# Mutating a nanobody against a Rieske domain-containing protein

The target is a Rieske domain-containing protein from Bacillaceae.

Target sequence: MSEMKKLGNIKDLIEGELFTYFVDNSSIAVTKIGESVFAIENLCSHAKCNLDEGLIEEETVVCPCHGAVFDLHTGDPLNPPATKPIKIFQVSISGEELYIKL

Starting nanobody, numbered sequentially along the chain: DVQLVESGGGLVQPGGSLRLSCAASESISSSSLMAWYRQGPGEQRELVAVIFSDGDTQYADSVKGRFTISRDNAKNMVYLLMSNLRPEDTAVYYCNRGARGPWGQGTQVTVSS

In silico complex, binder last:
């Protein structure tokens, strides 16, 4: 089994808002949308901006610097200026506890 | 909607200590995470420390072992104890529940000989 790391408690998440976690030297932004929890690297692939300051629109994130949009399921860029995907991470929920696989 | 007021900053010499305070206007500190961020000259705001609703804490690598975040729910206060301060810790420090505003005025910490 790959290393599952404790991420936190789902009660700390606010619907449609990104919070940043430090996991093994990585800065990871996490949000809750309905029953789904999404985890992405906290760095826009285009402009080296922190994505946790961005806006959640449905199941996408809008980078605050130049408006690049990324799909939260795949990490794929949905519009210019970004052309490279961002990394996404699997999150498991056990009761109220969140776990992440890097 | 929650107002946060940072205080406790100042000028210290390398190796010194400061305790920053964050006063929350309401019960924000009783059931949600709280965090300290900092923004150095010409830099983006970065997450420094987090205290979660269950009391667990996380720290940026650059401050591990030197900074301690804590909270006092009875007083609606969050603290950042900074020890062994370095010039690289010079920044305006902010507390917040996340990386999106609103942001308070912050409190300036300057580490200089």
């Amino acid at each position: 089994m790959s290393e599952m790391k404790k991420l936190g408690n789902i009660k700390d998440l606010i619907e449609g808002e990104l919070f940043t976690y430090f996991v093994d030297n990585s800065s990871i932004a996490v949000t809750k949308i309905g029953e789904s929890v999404f985890a992405i690297e906290n760095l826009c692939s285009h402009a080296k901006c922190n994505l946790d300051e961005g806006l959640i629109e449905e199941e996408t994130v809008v980078c605050p610097c130049h408006g690049a949009v990324f799909d939260l399921h795949t990490g794929d860029p949905l519009n210019p200026p970004a052309t490279k995907p961002i990394k996404i991470f699997q999150v498991s929920i056990s009761g109220e506890e969140l776990y992440i696989k890097l | 909607d929650v107002q946060l007021v940072e205080s406790g900053g100042g000028l210290v010499q390398p190796g010194g200590s400061l305790r920053l305070s964050c006063a929350a206007s309401e019960s924000i500190s009783s059931s949600s995470l709280m965090a300290w961020y900092r923004q150095g000259p010409g830099e983006q705001r970065e997450l420094v420390a987090v205290i979660f609703s269950d009391g667990d804490t996380q720290y940026a690598d650059s401050v591990k072992g030197r900074f301690t975040i804590s909270r006092d729910n009875a007083k609606n206060m969050v603290y950042l104890l900074m020890s062994n301060l370095r010039p690289e810790d010079t920044a305006v420090y902010y507390c917040n529940r996340g990386a999106r505003g609103p942001w308070g005025q912050g409190t300036q910490v300057t580490v200089s000989s």

All structures and binding outcomes here come from computer prediction, not from measurement.

## CDR2 and CDR1

Would mutating the binder's aspartate 56 to leucine be a step backward?

Prediction: Yes, binding worsens. In CDR2, Asp56 forms a salt bridge with the target's Lys6. Leucine has no charge to offer that lysine, which may be why the variant finds no reliable pose. The starting sequence remains the working design.

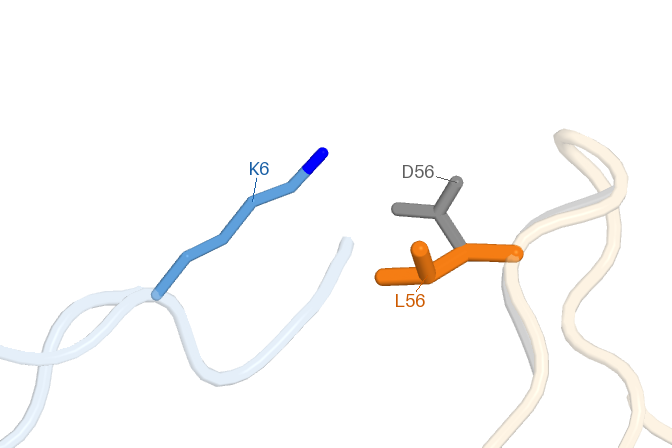
Aspartate 56 to leucine, overlaid on the earlier pose beside Lys6, with the old side chain gray, the new one orange and target residues blue. Dashes in these pictures mark polar contacts in a single prediction; some don't hold up in repeat predictions, and the text doesn't count them.

Would serine 31 to arginine with glutamine 58 to asparagine make a stronger or a weaker candidate?

Prediction: Stronger, it seems. In CDR1, Ser31 has no steady partner, and arginine only grazes the target's Lys11. In CDR2, the shorter Asn58 does what glutamine did, packing against the target's Phe22 and hydrogen bonding to its backbone. Elsewhere, the binder's Leu33 gains contact with the target's Tyr21, and its Gln44 bonds to the backbone of the target's Lys48. Neither mutation can be credited alone, and both enter the working design.

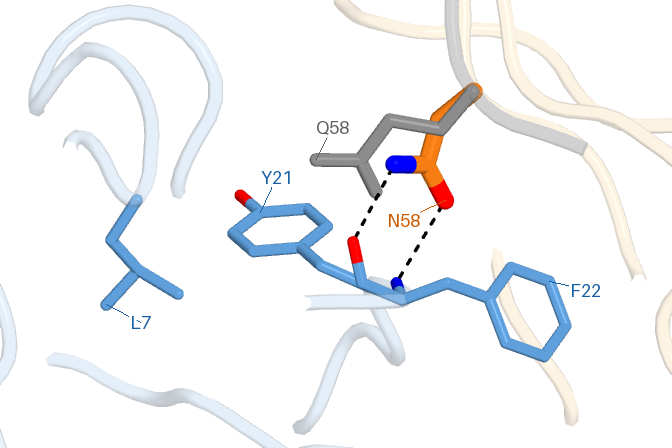
Glutamine 58 to asparagine, with the target's Leu7, Tyr21 and Phe22.

What happens to affinity with serine 53 to glutamine and tyrosine 59 to tryptophan?

Prediction: Affinity falls sharply. Ser53 holds the target's Asp12 through backbone and side-chain hydrogen bonds, while Tyr59, also in CDR2, only brushes the target's Phe22. With both enlarged, no convincing complex emerges. Glutamine may be too long to reproduce serine's bonding, though the tryptophan could also be responsible.

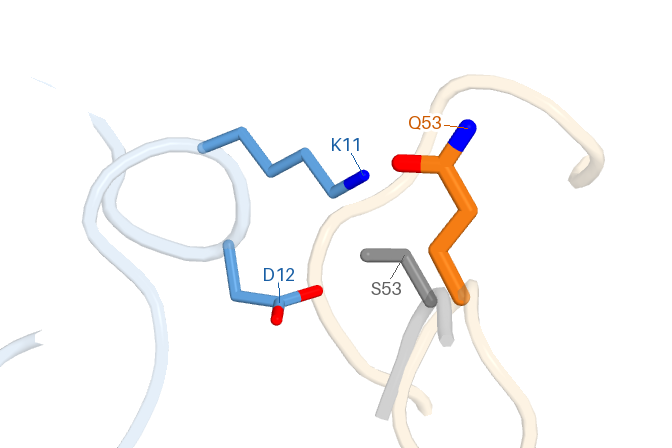
Serine 53 to glutamine, overlaid on the earlier pose near the target's Lys11 and Asp12.

Suppose we mutate serine 32 to leucine. What happens to binding?

Prediction: Binding decreases greatly. Ser32 in CDR1 makes only glancing contact with the target's Asp12, yet the leucine variant has no dependable pose. A larger, greasy side chain may be unwelcome beside a carboxylate that the binder needs for hydrogen bonding.

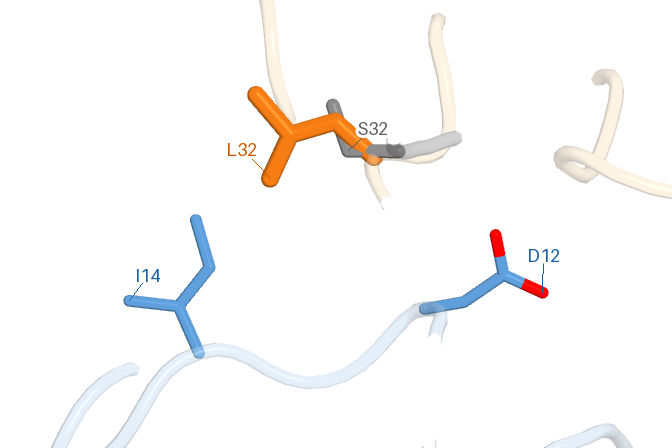
Serine 32 to leucine, overlaid on the earlier pose near the target's Asp12 and Ile14.

## CDR3

After arginine 100 to proline, does the binder hold the target more or less avidly?

Prediction: Far less avidly, it seems. Arg100 lies against the target's Glu53 and hydrogen bonds to the backbone of its Gly54. With proline, the placement of the binder becomes uncertain. Besides removing those side-chain contacts, proline restricts the backbone and lacks an amide hydrogen, so it may distort this short loop.

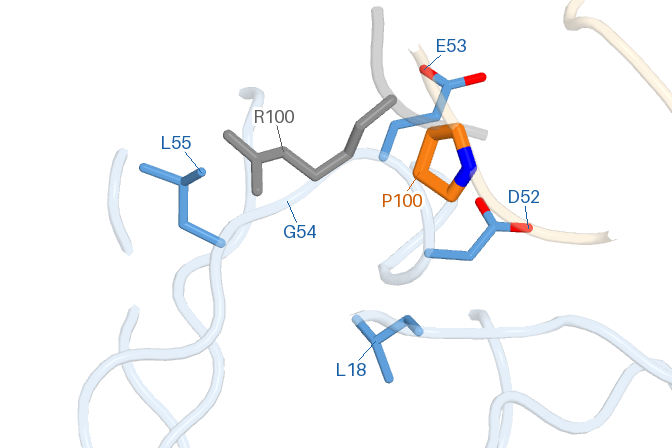
Arginine 100 to proline, with the target's Asp52, Glu53 and Gly54.

Good or bad for binding: glycine 98 to phenylalanine?

Prediction: Very bad. Gly98 lightly touches the target's Phe19, so a ring might seem a natural partner, but the variant yields no trustworthy pose. There may be no room for it, or the loop may need a backbone shape that glycine adopts most easily.

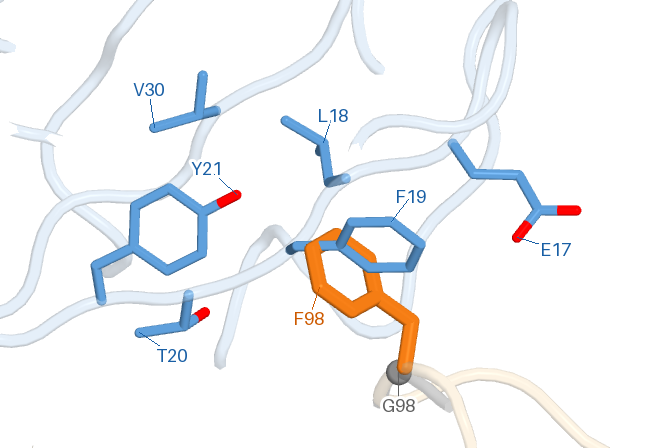
Glycine 98 to phenylalanine, overlaid on the earlier pose near the target's Leu18, Phe19 and Thr20.

## Around the target's Asp12 and Tyr21

Would serine 32 to arginine with serine 53 to histidine be a step backward?

Prediction: Yes, binding worsens greatly. Both serines face the target's Asp12, Ser32 loosely and Ser53 through hydrogen bonds. Although arginine and histidine can each partner a carboxylate, this design has no reliable pose. Crowding is a plausible cause, but the two effects cannot be separated.

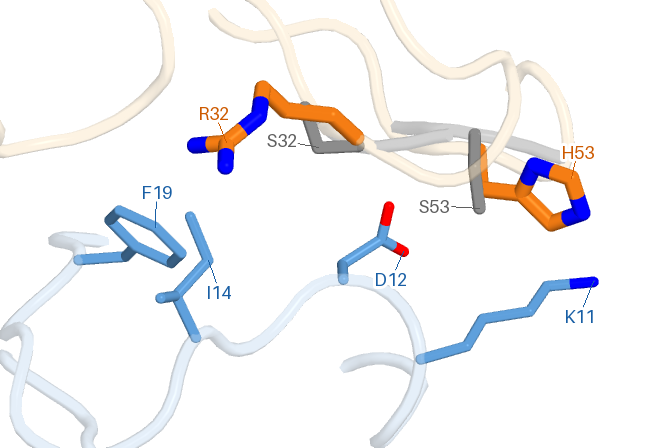
Serine 53 to histidine and serine 32 to arginine, overlaid on the earlier pose near the target's Lys11, Asp12 and Ile14.

Would the phenylalanine 52 to threonine variant be a stronger or a weaker candidate?

Prediction: Much stronger, it seems. The binder's Phe52, in CDR2, rests on the target's Asp12 and Tyr21, whereas threonine sits against Gly8. Nearby, the binder's Asp54 regains a salt bridge to Lys6 present in the starting design, and it packs against and hydrogen bonds to the target's Asn9. The binder's Leu33 and Ala99 lose their packing on the target's Phe19 and Glu53, respectively.

The smaller side chain probably lets CDR2 settle closer to the target's strand. Thr52 joins the working design.

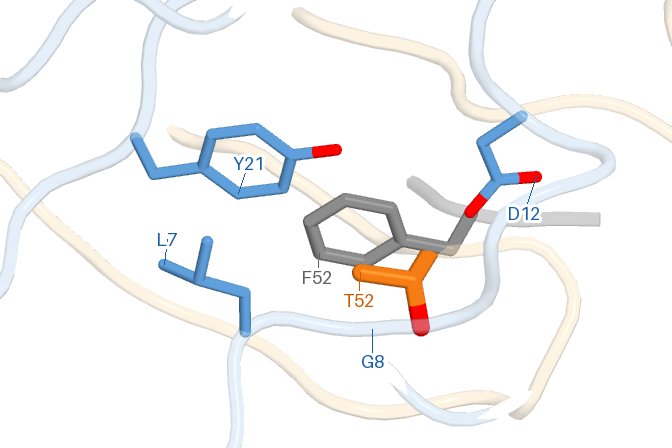
Phenylalanine 52 to threonine, with the target's Gly8, Asp12 and Tyr21.

What happens to affinity when leucine 33 to tyrosine is introduced?

Prediction: Affinity rises. Leu33 in CDR1 bonds through its backbone to the target's Asp12 and packs against Asp12 and Tyr21. Tyrosine keeps all this, extends the packing to Phe19 and Thr20, and hydrogen bonds to the Thr20 backbone. A ring tipped with a hydroxyl appears to suit a patch offering both aromatic surface and exposed backbone. A bond between the binder's Lys64 and the target's Asn25 disappears, but Tyr33 is carried forward.

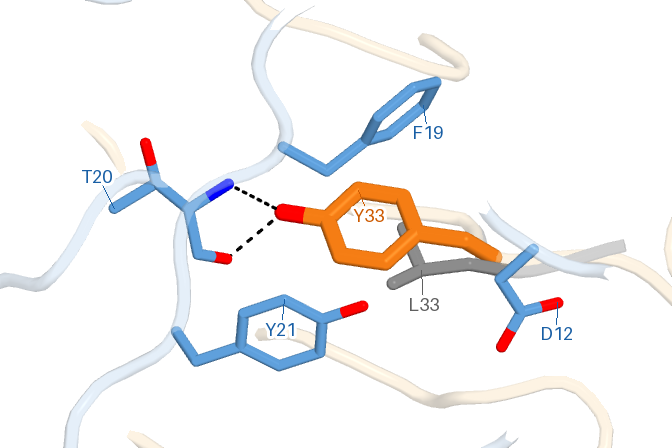
Leucine 33 to tyrosine, with the target's Asp12, Phe19, Thr20 and Tyr21.

Suppose we mutate serine 32 to aspartate. What happens to binding?

Prediction: Binding decreases. Like serine, aspartate only skims the target's Asp12, so the contacts do not explain the decline. Repulsion between the two negative charges is a reasonable guess.

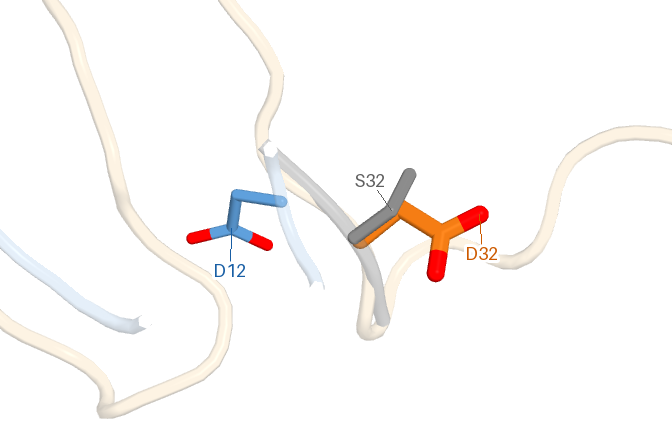
Serine 32 to aspartate, with the target's Asp12.

After valine 50 to glutamine, does the binder hold the target more or less avidly?

Prediction: Much less avidly, it seems. Val50 in CDR2 hardly reaches the target's Thr20, while glutamine packs against Tyr21 and hydrogen bonds to the Phe22 backbone. However, the binder's Asn58 loses its own bond to that backbone, and Tyr33 loses its packing on Thr20. The new contacts appear to come at the expense of better ones.

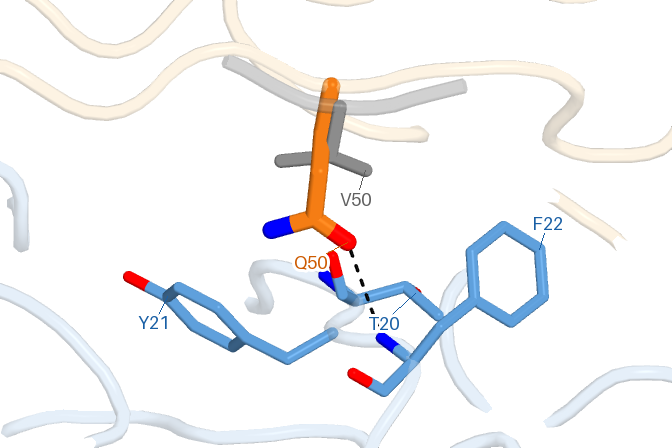
Valine 50 to glutamine, with the target's Thr20, Tyr21 and Phe22.

Good or bad for binding: serine 53 to arginine?

Prediction: Very bad. A salt bridge to the target's Asp12 might look like an upgrade on serine's hydrogen bonds, but no credible pose results. Here position 53 changes alone, and the loss agrees with the designs carrying glutamine or histidine. The site seems to need a short hydrogen-bond donor.

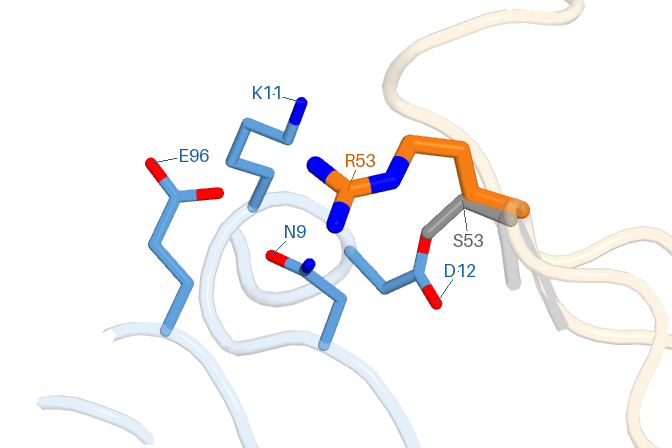
Serine 53 to arginine, overlaid on the earlier pose near the target's Asn9, Lys11 and Asp12.

Would tyrosine 33 to tryptophan be a step backward?

Prediction: Yes, binding worsens greatly. Tyr33 fits against the target's Asp12, Phe19, Thr20 and Tyr21, whereas the tryptophan variant cannot be placed with confidence. Its double ring may be too wide, and it lacks the hydroxyl that presumably reaches the Thr20 backbone.

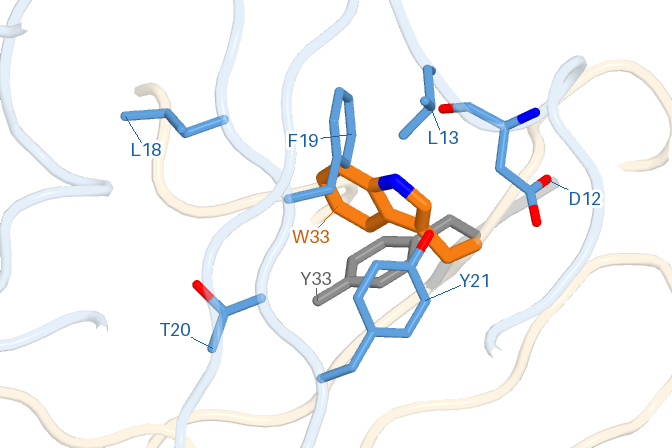
Tyrosine 33 to tryptophan, overlaid on the earlier pose near the target's Asp12, Phe19, Thr20 and Tyr21.

Would tyrosine 33 to valine with arginine 100 to lysine make a stronger or a weaker candidate?

Prediction: Far weaker, it seems. Val33 retains only the packing on the target's Phe19, losing the bonds to Asp12 and Thr20. In CDR3, Lys100 still packs on the target's Glu53 and bonds to the Gly54 backbone, but drops the bond that arginine makes to the Glu53 backbone in the working design. More contacts vanish at position 33, though neither mutation is tested alone.

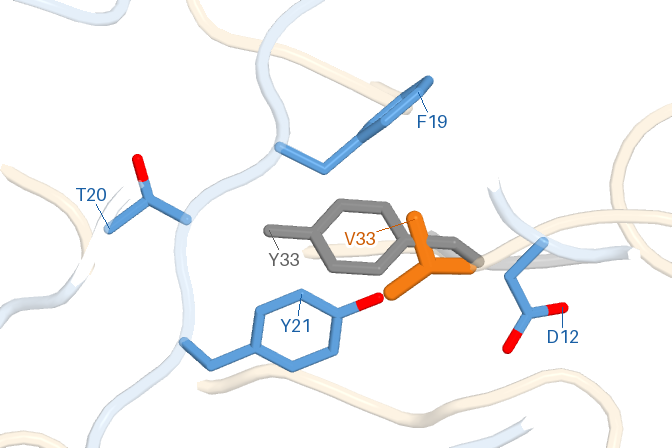
Tyrosine 33 to valine, with the target's Asp12, Phe19, Thr20 and Tyr21.

## Along the target's strands

What happens to affinity when asparagine 58 to aspartate is introduced?

Prediction: Affinity falls steeply. Aspartate still packs on the target's Phe22 and gains a salt bridge with Lys5, and the binder's Val50 now touches Phe22 too. But the hydrogen bond to the Phe22 backbone is gone. Asparagine's amide can donate such a bond and a carboxylate cannot, so that bond appears to matter more than the new charge pair.

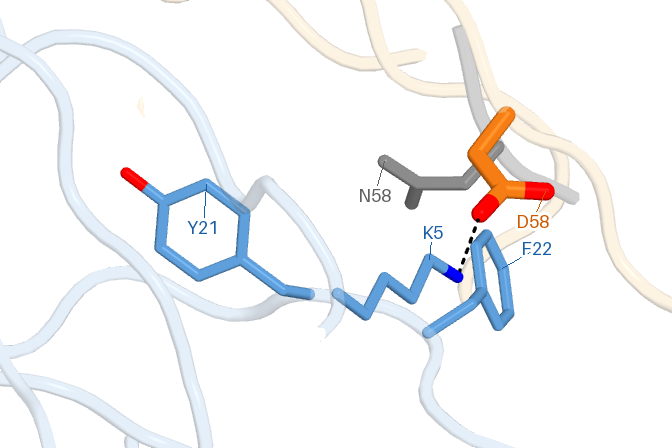
Asparagine 58 to aspartate, with the target's Lys5, Tyr21 and Phe22.

Suppose we mutate tyrosine 33 to arginine and arginine 100 to valine. What happens to binding?

Prediction: Binding stays about the same. Arg33 keeps the bonds to the target's Asp12 and Thr20 and the packing on Asp12 and Phe19, though not on Thr20 or Tyr21. Val100 gives up the contacts with Glu53 and Gly54 and merely grazes the target's Asp52.

This suggests that reach and hydrogen bonding count for more than aromaticity at position 33, and that Arg100 is replaceable, although a gain at one site could mask a loss at the other. The working design is unchanged.

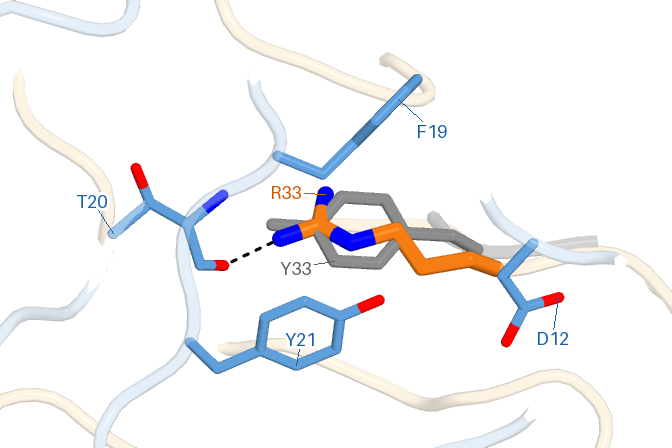
Tyrosine 33 to arginine, with the target's Asp12, Phe19, Thr20 and Tyr21.

After threonine 52 to tyrosine, does the binder hold the target more or less avidly?

Prediction: Far less avidly, it seems. In the working design, Thr52 nestles against the target's Gly8 and Tyr21. Tyrosine leaves no well-defined pose. Together with the gain on removing phenylalanine, this suggests that a ring here obstructs close approach.

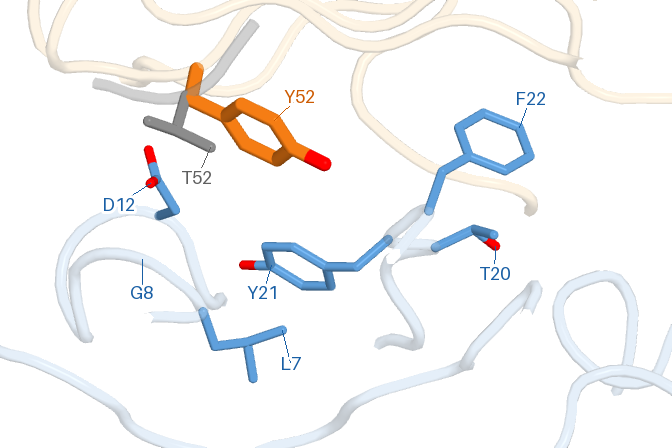
Threonine 52 to tyrosine, with the target's Gly8, Asp12 and Tyr21.

Good or bad for binding: valine 50 to serine with aspartate 56 to tryptophan?

Prediction: Very bad. Val50 has only slight contact with the target's Thr20, while Asp56 packs against Lys6 and forms a salt bridge with it. The variant has no reliable pose. Losing the charge pair would fit the leucine result at position 56, but removing valine's nonpolar bulk may also contribute.

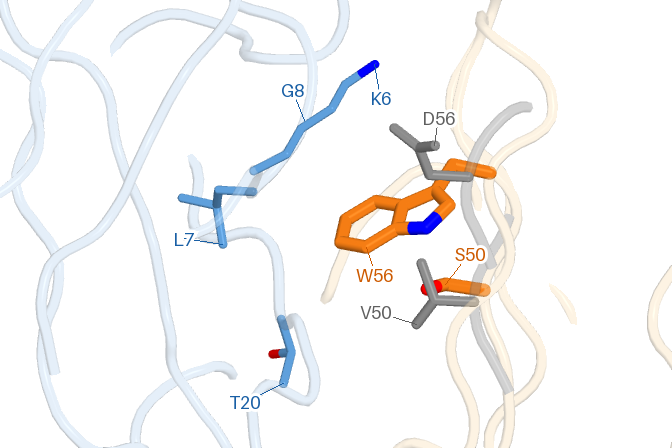
Aspartate 56 to tryptophan and valine 50 to serine, overlaid on the earlier pose near the target's Lys6, Gly8 and Thr20.

## The whole interface

The best design carries serine 31 to arginine, leucine 33 to tyrosine, phenylalanine 52 to threonine and glutamine 58 to asparagine. It is predicted to bind far better than the start, with a confidently modelled interface.

Final sequence: DVQLVESGGGLVQPGGSLRLSCAASESISSRSYMAWYRQGPGEQRELVAVITSDGDTNYADSVKGRFTISRDNAKNMVYLLMSNLRPEDTAVYYCNRGARGPWGQGTQVTVSS

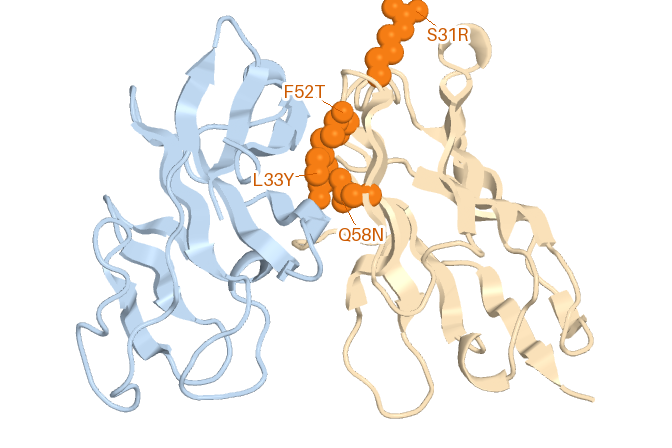
The final complex, with the target pale blue, the binder pale orange and side chains that differ from the start as orange spheres.

The predictions favor a binder that fits closely around the target's Asp12 and hydrogen bonds to the strand running from Phe19 to Phe22. Binder position 33 needs a long side chain able to reach the Thr20 backbone, with tyrosine the best supported. Position 52 favors a small residue such as threonine against Gly8, position 53 a serine for Asp12, and position 58 a neutral amide for the Phe22 backbone.

Around this core, the binder's Asp54 and Asp56 pair with the target's Lys6, although Asp54 also lies near the like-charged Glu97. Framework residues Leu47 and Ala60 cover the target's Phe22. In CDR3, Ala99 and Arg100 meet the target's Asp52 to Gly54, where arginine may be optional.

The predictions favor keeping the binder's Ser32, Val50 and Gly98, despite their slight contacts. They argue against rings at 52 or 98, tryptophan at 33, long side chains at 53, nonpolar replacements at 56, aspartate at 32 or 58, and proline at 100.